The target is the anti-sigma factor antagonist from Amycolatopsis.

Target sequence: MSPTLPVPSRSAPLTARRTEYRPGLLVLTFAGEIDALTLPILKRELAASPPGTTVVDLSHVAFLGLAGARTLAAAAELAGQEGGRLVVVASSRTLARLFRITGLAEVVPMFASLSDALRELLASGAAAC

Starting minibinder sequence: SERTLEFIKDYLEAVKERLERAKREYEEEKEEISEEEREERFEERVKRIFSQMYQDLYEVLFN

The two are predicted to dock like this:
């Protein structure tokens, strides 16, 4: 029996995974809930992102509070100032709705799926065949 | 305003979903922990959810 595992996850922690899809294109995948308690984790992972393009995949994020949305917008603005960019994948209807009503969708490029985001980003940076 | 009311409605639906998930996980807990610890963690999770809701709604209503 693994009696200790659900206790940490019962507080709905936030986990992050980093995948370098190719040089200059990072996929940063979060799972869990983004609120005041987990906001430091979101900020840490965003701050650790190298220059270039970052795709923040929120497909497995069940909740995003207002401060989290503003943190993502600030990271996207900073990335743009540094010659890169940050885009967001938000596949759930709840998150997409939150992005619209907070105005985040007007500031950060949003995609419904990771494949859509990658297709757009690779097309913009790839030579035509 | 109408956009503020729509935000509040959508946000409260998200809070409801958080509470339902918390309740489901509490009811389905099968770990070897005391009932007291199980209840304490559930209460902490509920307090966290409402604290987050208060902060967000306060900002939307008064900023």
């Amino acid at each position: 029996m693994s009696p200790t595992l659900p206790v940490p996850s019962r507080s709905a922690p936030l986990t992050a995974r980093r995948t370098e899809y190719r040089p200059g294109l990072l996929v940063l995948t979060f799972a869990g809930e983004i609120d005041a308690l987990t906001l430091p984790i979101l900020k840490r992972e965003l701050a650790a992102s190298p220059p270039g393009t970052t795709v923040v995949d929120l497909s497995h994020v069940a909740f995003l509070g207002l401060a989290g949305a503003r943190t993502l917008a600030a990271a996207a603005e900073l990335a743009g100032q540094e010659g890169g960019r940050l885009v967001v994948v938000a596949s759930s209807r709840t998150l997409a709705r939150l992005f619209r009503i907070t105005g985040l969708a007007e500031v950060v490029p949003m995609f419904a799926s990771l494949s859509d985001a990658l297709r757009e980003l690779l097309a913009s940076g790839a030579a035509a065949c | 305003s109408e956009r503020t009311l729509e935000f509040i409605k959508d946000y409260l639906e998200a809070v409801k979903e958080r509470l339902e998930r918390a309740k489901r996980e509490y009811e389905e807990e099968k770990e070897e922990i005391s009932e007291e610890e199980r209840e304490e963690r559930f209460e902490e999770r509920v307090k966290r959810i409402f604290s987050q809701m208060y902060q967000d709604l306060y900002e939307v209503l008064f900023n």

All structures and outcomes here were computed from predicted binding interfaces, not measured.

## Trial 1: Positions 31, 33, 41 and 48

Mutating the binder's Glu31 to Val, Ile33 to Val, Arg41 to Lys and Arg48 to Tyr weakened predicted binding relative to the starting baseline. Tyr48 hydrogen-bonded to target Asp35 but could not reproduce arginine's salt bridge, a plausible cost. The other new side chains made little or no contact, and the binder shifted.

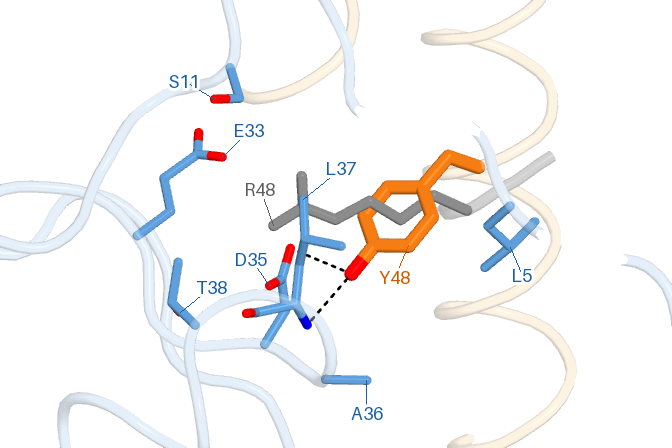
Arg48 to Tyr near target Leu5, Asp35 and Leu37, with the old side chain gray, the new one orange and target residues blue. Throughout, dashed lines are the polar contacts of just the one model drawn; the text goes by what most predictions agree on, which may be fewer bonds.

## Trial 2: Positions 7 and 11

With Phe7 to Tyr and Tyr11 to Ile, the binder ranked far lower. Tyr7 added a hydrogen bond to the backbone of target Ile101, but position 11 lost its packing against target Phe63 and the binder moved. Either mutation could have been responsible.

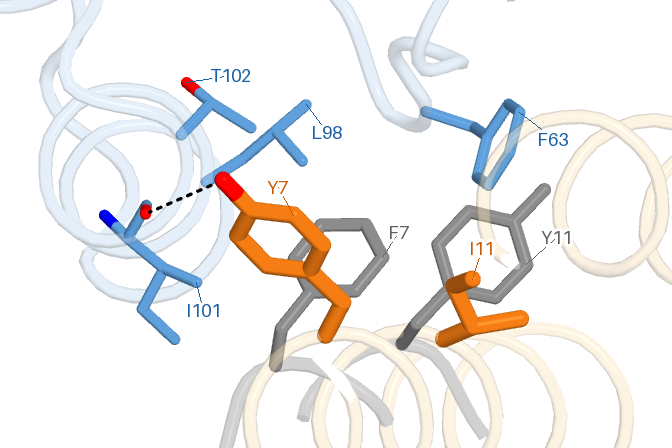
Phe7 to Tyr and Tyr11 to Ile, with target Phe63, Ile101 and Thr102.

## Trial 3: Positions 18 and 29

Arg18 to Asp and Glu29 to Tyr produced a much poorer predicted binder, which could not be placed reliably. Binder Arg18 had formed salt bridges with target Glu33 and Asp35, while position 29 had no lasting contact. Aspartate would probably repel that acidic pair.

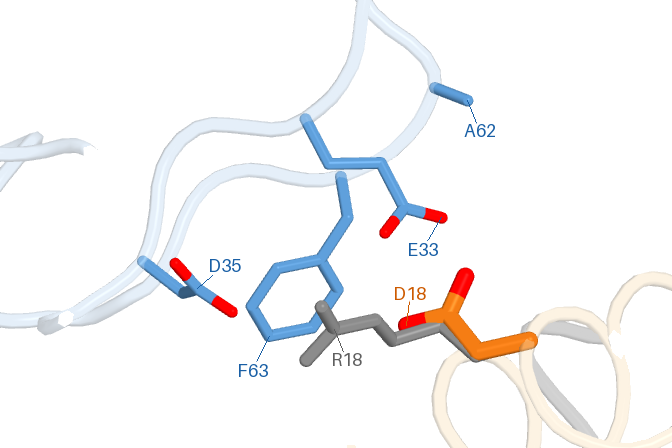
Arg18 to Asp, overlaid on the baseline pose near target Glu33, Asp35 and Phe63.

## Trial 4: Positions 56 and 59

Asp56 to His and Glu59 to Phe were predicted to destabilize the complex severely, leaving its arrangement uncertain. Binder Asp56 had hydrogen-bonded to the backbone of target Leu66, and Glu59 had paired with target Arg70. The bulkier rings may have disrupted either polar contact.

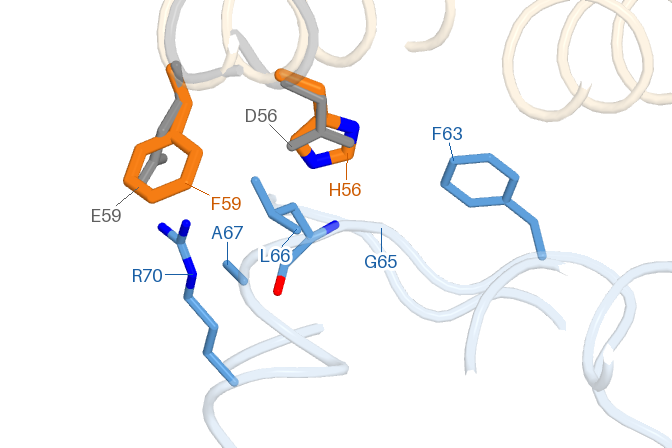
Asp56 to His and Glu59 to Phe, overlaid on the baseline pose near target Leu66 and Arg70.

## Trial 5: Positions 45 and 48

Predicted binding was much weaker after Arg45 to Val and Arg48 to Leu. Binder Leu48 still lay against target Leu37 but had no charge for target Asp35, and Val45 gave up a hydrogen bond to the backbone of target Arg10. The binder shifted, suggesting that hydrophobic packing could not replace these polar links.

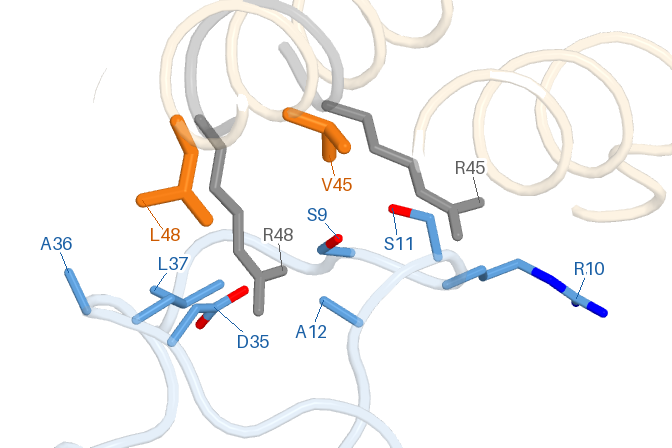
Arg45 to Val and Arg48 to Leu, with target Arg10, Asp35 and Leu37.

## Trial 6: Positions 10, 17, 31 and 41

Together, Asp10 to Lys, Glu17 to His, Glu31 to Ile and Arg41 to Val were expected to hurt. Binder Val41 removed a positive charge near target Arg10. However, Lys10 forfeited a salt bridge to target Arg97, and His17 a hydrogen bond to target Thr94, losses that apparently outweighed any relief.

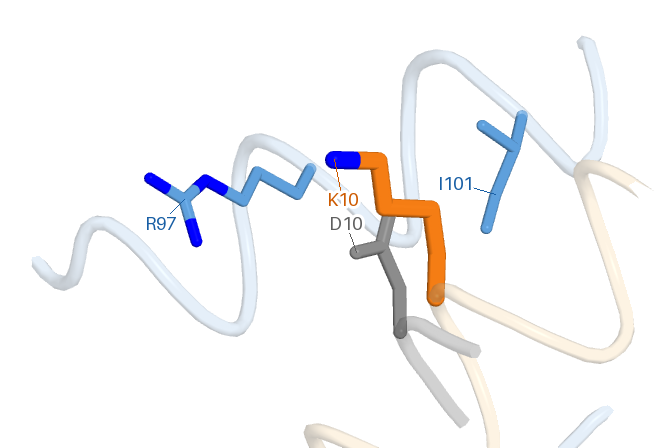
Asp10 to Lys beside target Arg97 and Ile101.

## Trial 7: Positions 29 and 60

Glu29 to Leu and Val60 to Phe gave a better predicted binder, which replaced the starting design as the baseline. Leu29 made no stable contact, and Phe60, like valine, only grazed target Leu66. Elsewhere, binder Glu17 gained packing against target Thr94, and binder Asp56 against target Gly65. The mutated residues' own contacts did not explain the gain.

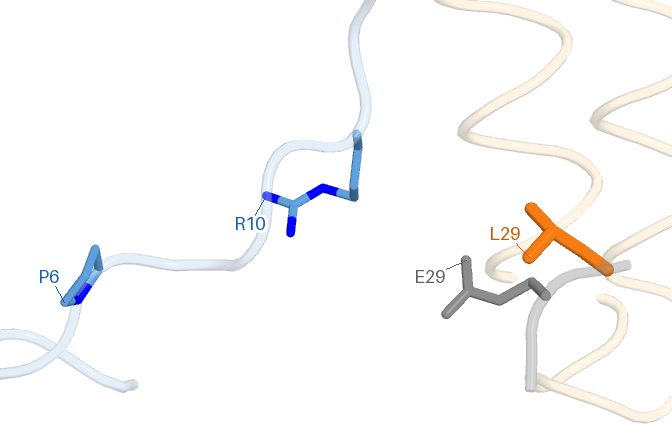
Glu29 to Leu, with target Pro6 and Arg10.

## Trial 8: Positions 48 and 55

The binder carrying Arg48 to Trp and Gln55 to Leu ranked lower. Trp48 packed against target Asp35 and Leu37 and hydrogen-bonded to the former, while Leu55 lost only a marginal contact. As with tyrosine and leucine at position 48, the missing salt bridge was the likely problem.

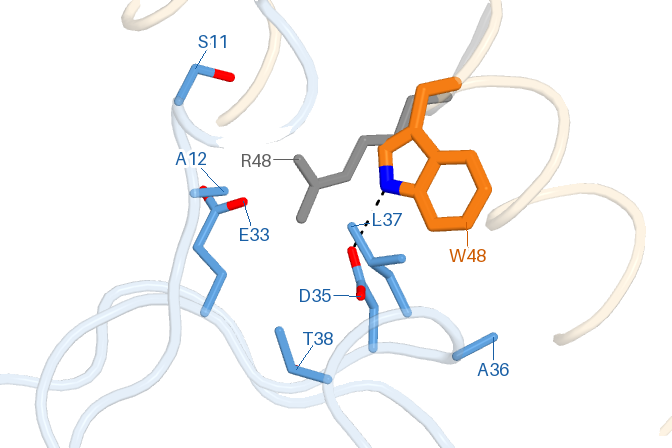
Arg48 to Trp near target Ala12, Asp35 and Leu37.

## Trial 9: Positions 17, 18, 21 and 56

Glu17 to Lys, Arg18 to Phe, Arg21 to Tyr and Asp56 to Glu sharply weakened predicted binding. No dependable placement emerged. Both binder arginines had paired with target Glu33, so removing their charges probably mattered, although the other mutations also altered hydrogen-bonding residues.

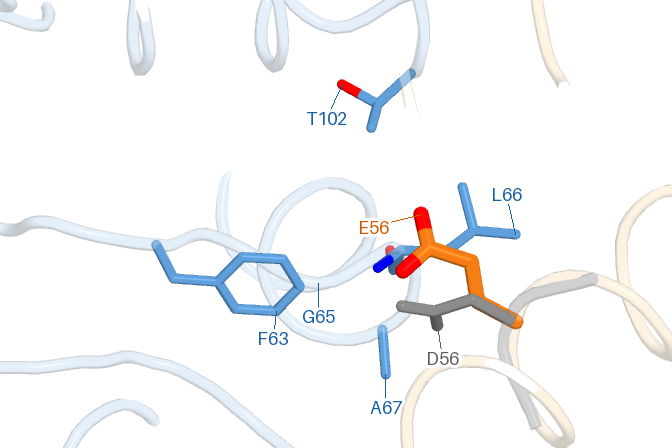
Asp56 to Glu, overlaid on the baseline pose near target Gly65 and Leu66.

## Trial 10: Positions 11, 44 and 45

Tyr11 to Ser, Glu44 to Arg and Arg45 to Lys were predicted to stabilize the complex, and all entered the baseline. Binder Lys45 kept a salt bridge that Arg45 had by then formed with target Glu33. Neither Ser11 nor Arg44 held a contact, but binder Arg3 gained a hydrogen bond to the backbone of target Ile101 while some other contacts lapsed. The benefit may have been indirect, and Tyr11's packing appeared dispensable.

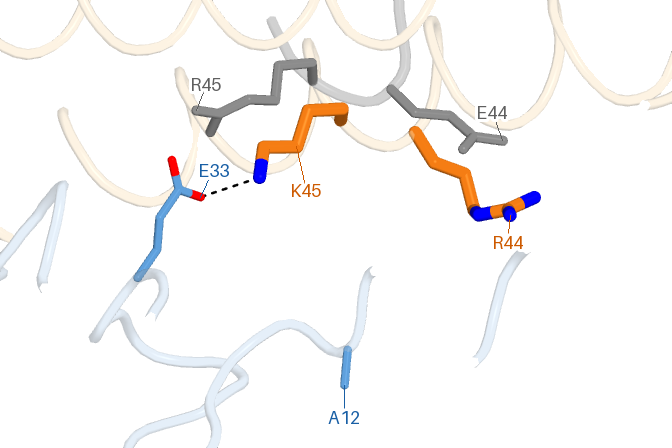
Glu44 to Arg and Arg45 to Lys, with target Ala12 and Glu33.

## Trial 11: Positions 6, 31, 53 and 59

With Glu6 to Asp, Glu31 to Gly, Met53 to Leu and Glu59 to Leu, the binder ranked higher and became the baseline. Leu59 packed against target Leu66 and Ala67, and its backbone hydrogen-bonded to target Arg70 in place of the old salt bridge. Asp6 stayed against target Ile101 but lost a salt bridge to target Arg100, while Gly31 and Leu53 lay outside the interface. Leucine may have suited its nonpolar neighbors better, though its effect was not isolated.

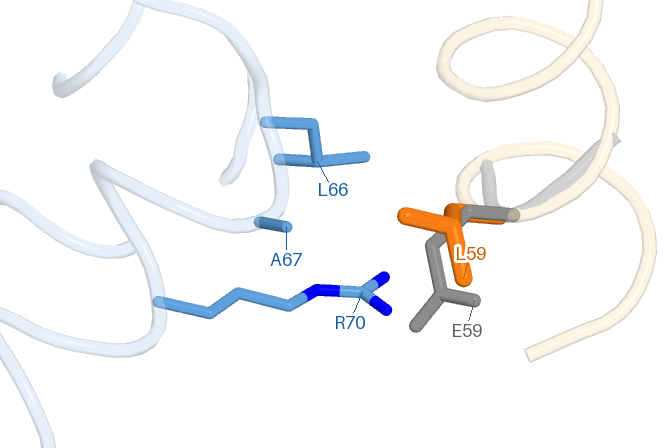
Glu59 to Leu beside target Leu66, Ala67 and Arg70.

## Trial 12: Positions 6 and 52

Asp6 to Tyr and Gln52 to Lys were expected to hurt greatly, and the binder's position became uncertain. Gln52 had fitted against target Asp35 and Phe63 and hydrogen-bonded to the backbone of target Ala36. Lysine perhaps could not match that geometry despite the nearby negative charge, though Tyr6 may also have contributed.

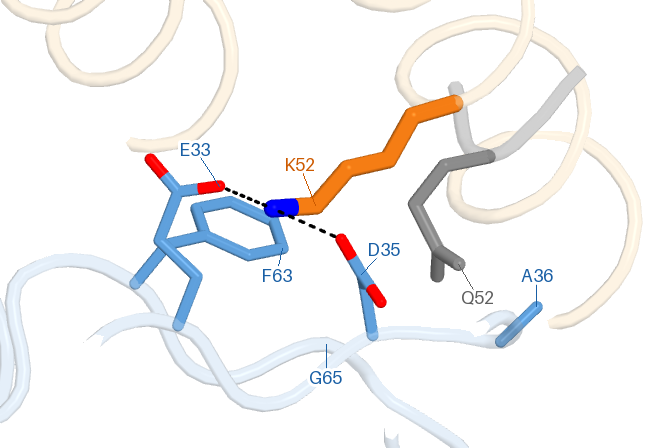
Gln52 to Lys near target Asp35, Ala36 and Phe63.

## Trial 13: Positions 18 and 25

Arg18 to Lys and Glu25 to Gln made a far poorer predicted binder. Lys18 still touched target Phe63 but bridged to neither target Glu33 nor Asp35, and binder Lys45 also lost its salt bridge. Since position 25 had hardly made contact, this suggested that arginine's broad guanidinium group mattered beyond its charge.

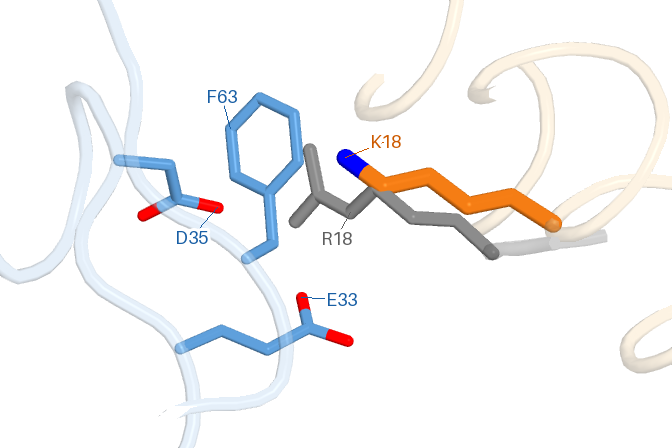
Arg18 to Lys beside target Glu33, Asp35 and Phe63.

## Trial 14: Positions 17, 18, 45 and 56

After Glu17 to Ala, Arg18 to Phe, Lys45 to Arg and Asp56 to Asn, the binder ranked far lower and had no trustworthy placement. Glu17 had already lost its contacts, and earlier baselines had carried Arg45, so suspicion fell on positions 18 and 56.

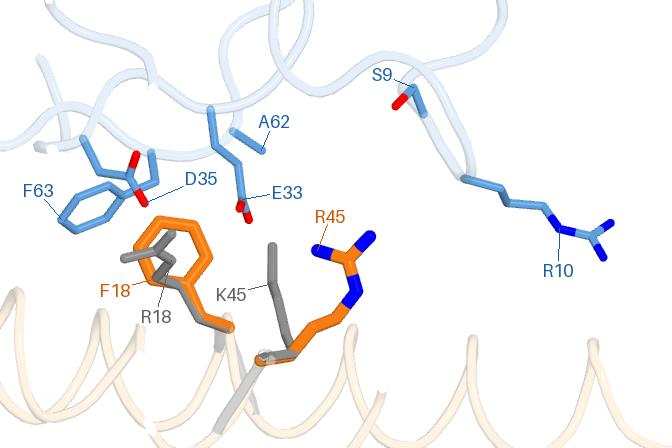
Arg18 to Phe and Lys45 to Arg, overlaid on the baseline pose near target Glu33, Asp35 and Phe63.

## Trial 15: Positions 45, 52 and 63

Mutating binder Lys45 to Leu, Gln52 to Trp and Asn63 to Trp was predicted to destabilize the complex greatly. Leu45 could not pair with target Glu33, and Trp52 retained contact with target Phe63 but lost the hydrogen bond to target Ala36. New packing between binder Trp63 and target Arg70 apparently did not compensate.

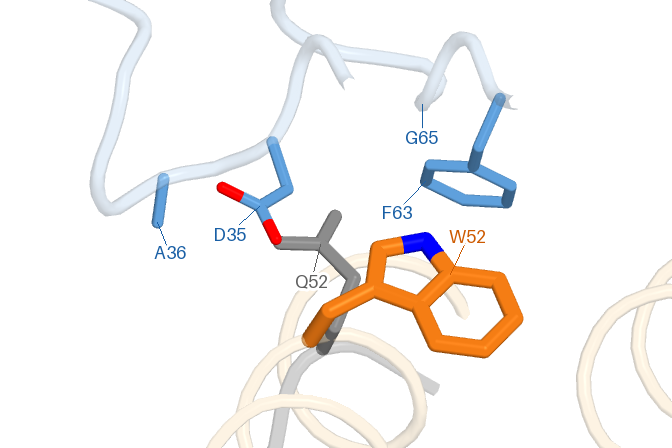
Gln52 to Trp near target Asp35, Ala36 and Phe63.

## Trial 16: Positions 7 and 14

Phe7 to Tyr and Ala14 to Phe left predicted binding much weaker. Binder Phe14 reached target Thr94 and Leu95, but Tyr7 lost contact with target Leu66 and Leu98. Together with trial 2, this suggested that a hydroxyl suited this hydrophobic patch poorly, although Tyr7 was never tested alone.

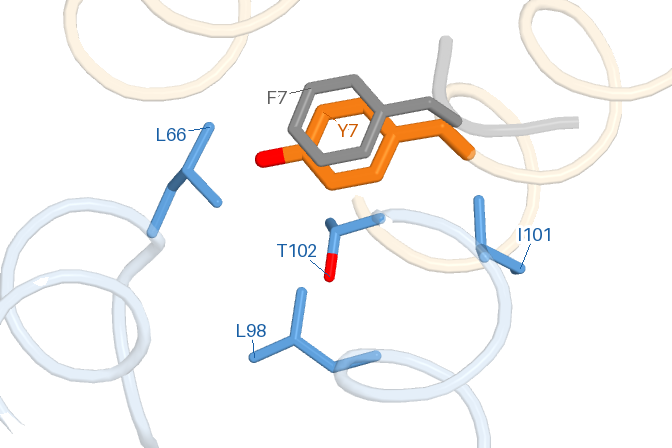
Phe7 to Tyr among target Leu66, Leu98, Ile101 and Thr102.

## What the predictions favor

The best design came from trial 11 and ranked far higher than the start. It carried Glu6 to Asp, Tyr11 to Ser, Glu29 to Leu, Glu31 to Gly, Glu44 to Arg, Arg45 to Lys, Met53 to Leu, Glu59 to Leu and Val60 to Phe.

Final sequence: SERTLDFIKDSLEAVKERLERAKREYEELKGEISEEEREERFERKVKRIFSQLYQDLYLFLFN

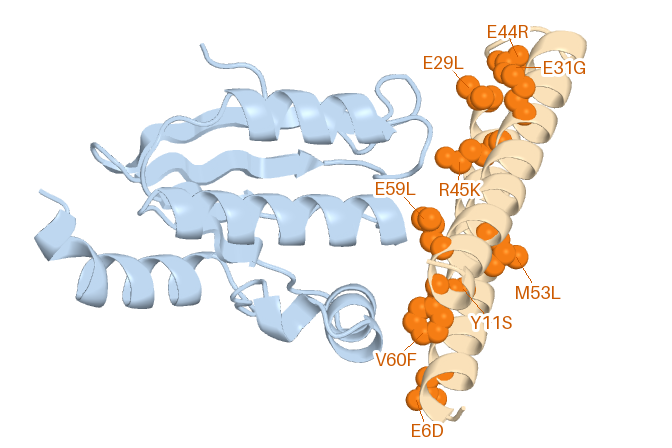
The final complex, with the target pale blue, the binder pale orange and side chains that differ from the start as orange spheres.

Because mutations came in groups, preferences at single positions are inferences. The predictions favor positive side chains around target Glu33 and Asp35, especially binder Arg18 and Arg48, supported by Arg21 and Lys45. They also favor binder Asp10 opposite target Arg97, and binder Gln52 and Asp56 for hydrogen bonds to the target backbone at Ala36 and Leu66. The largely nonpolar surface around target Leu66, Leu98, Ile101 and Thr102 appears to suit hydrophobic residues, here binder Phe7, Leu59 and Phe60.

On the binder, the predictions argue against replacing Arg18, even with lysine, removing the charge at position 48, placing tyrosine at position 7, or exchanging Gln52 or Asp56 for bulkier side chains.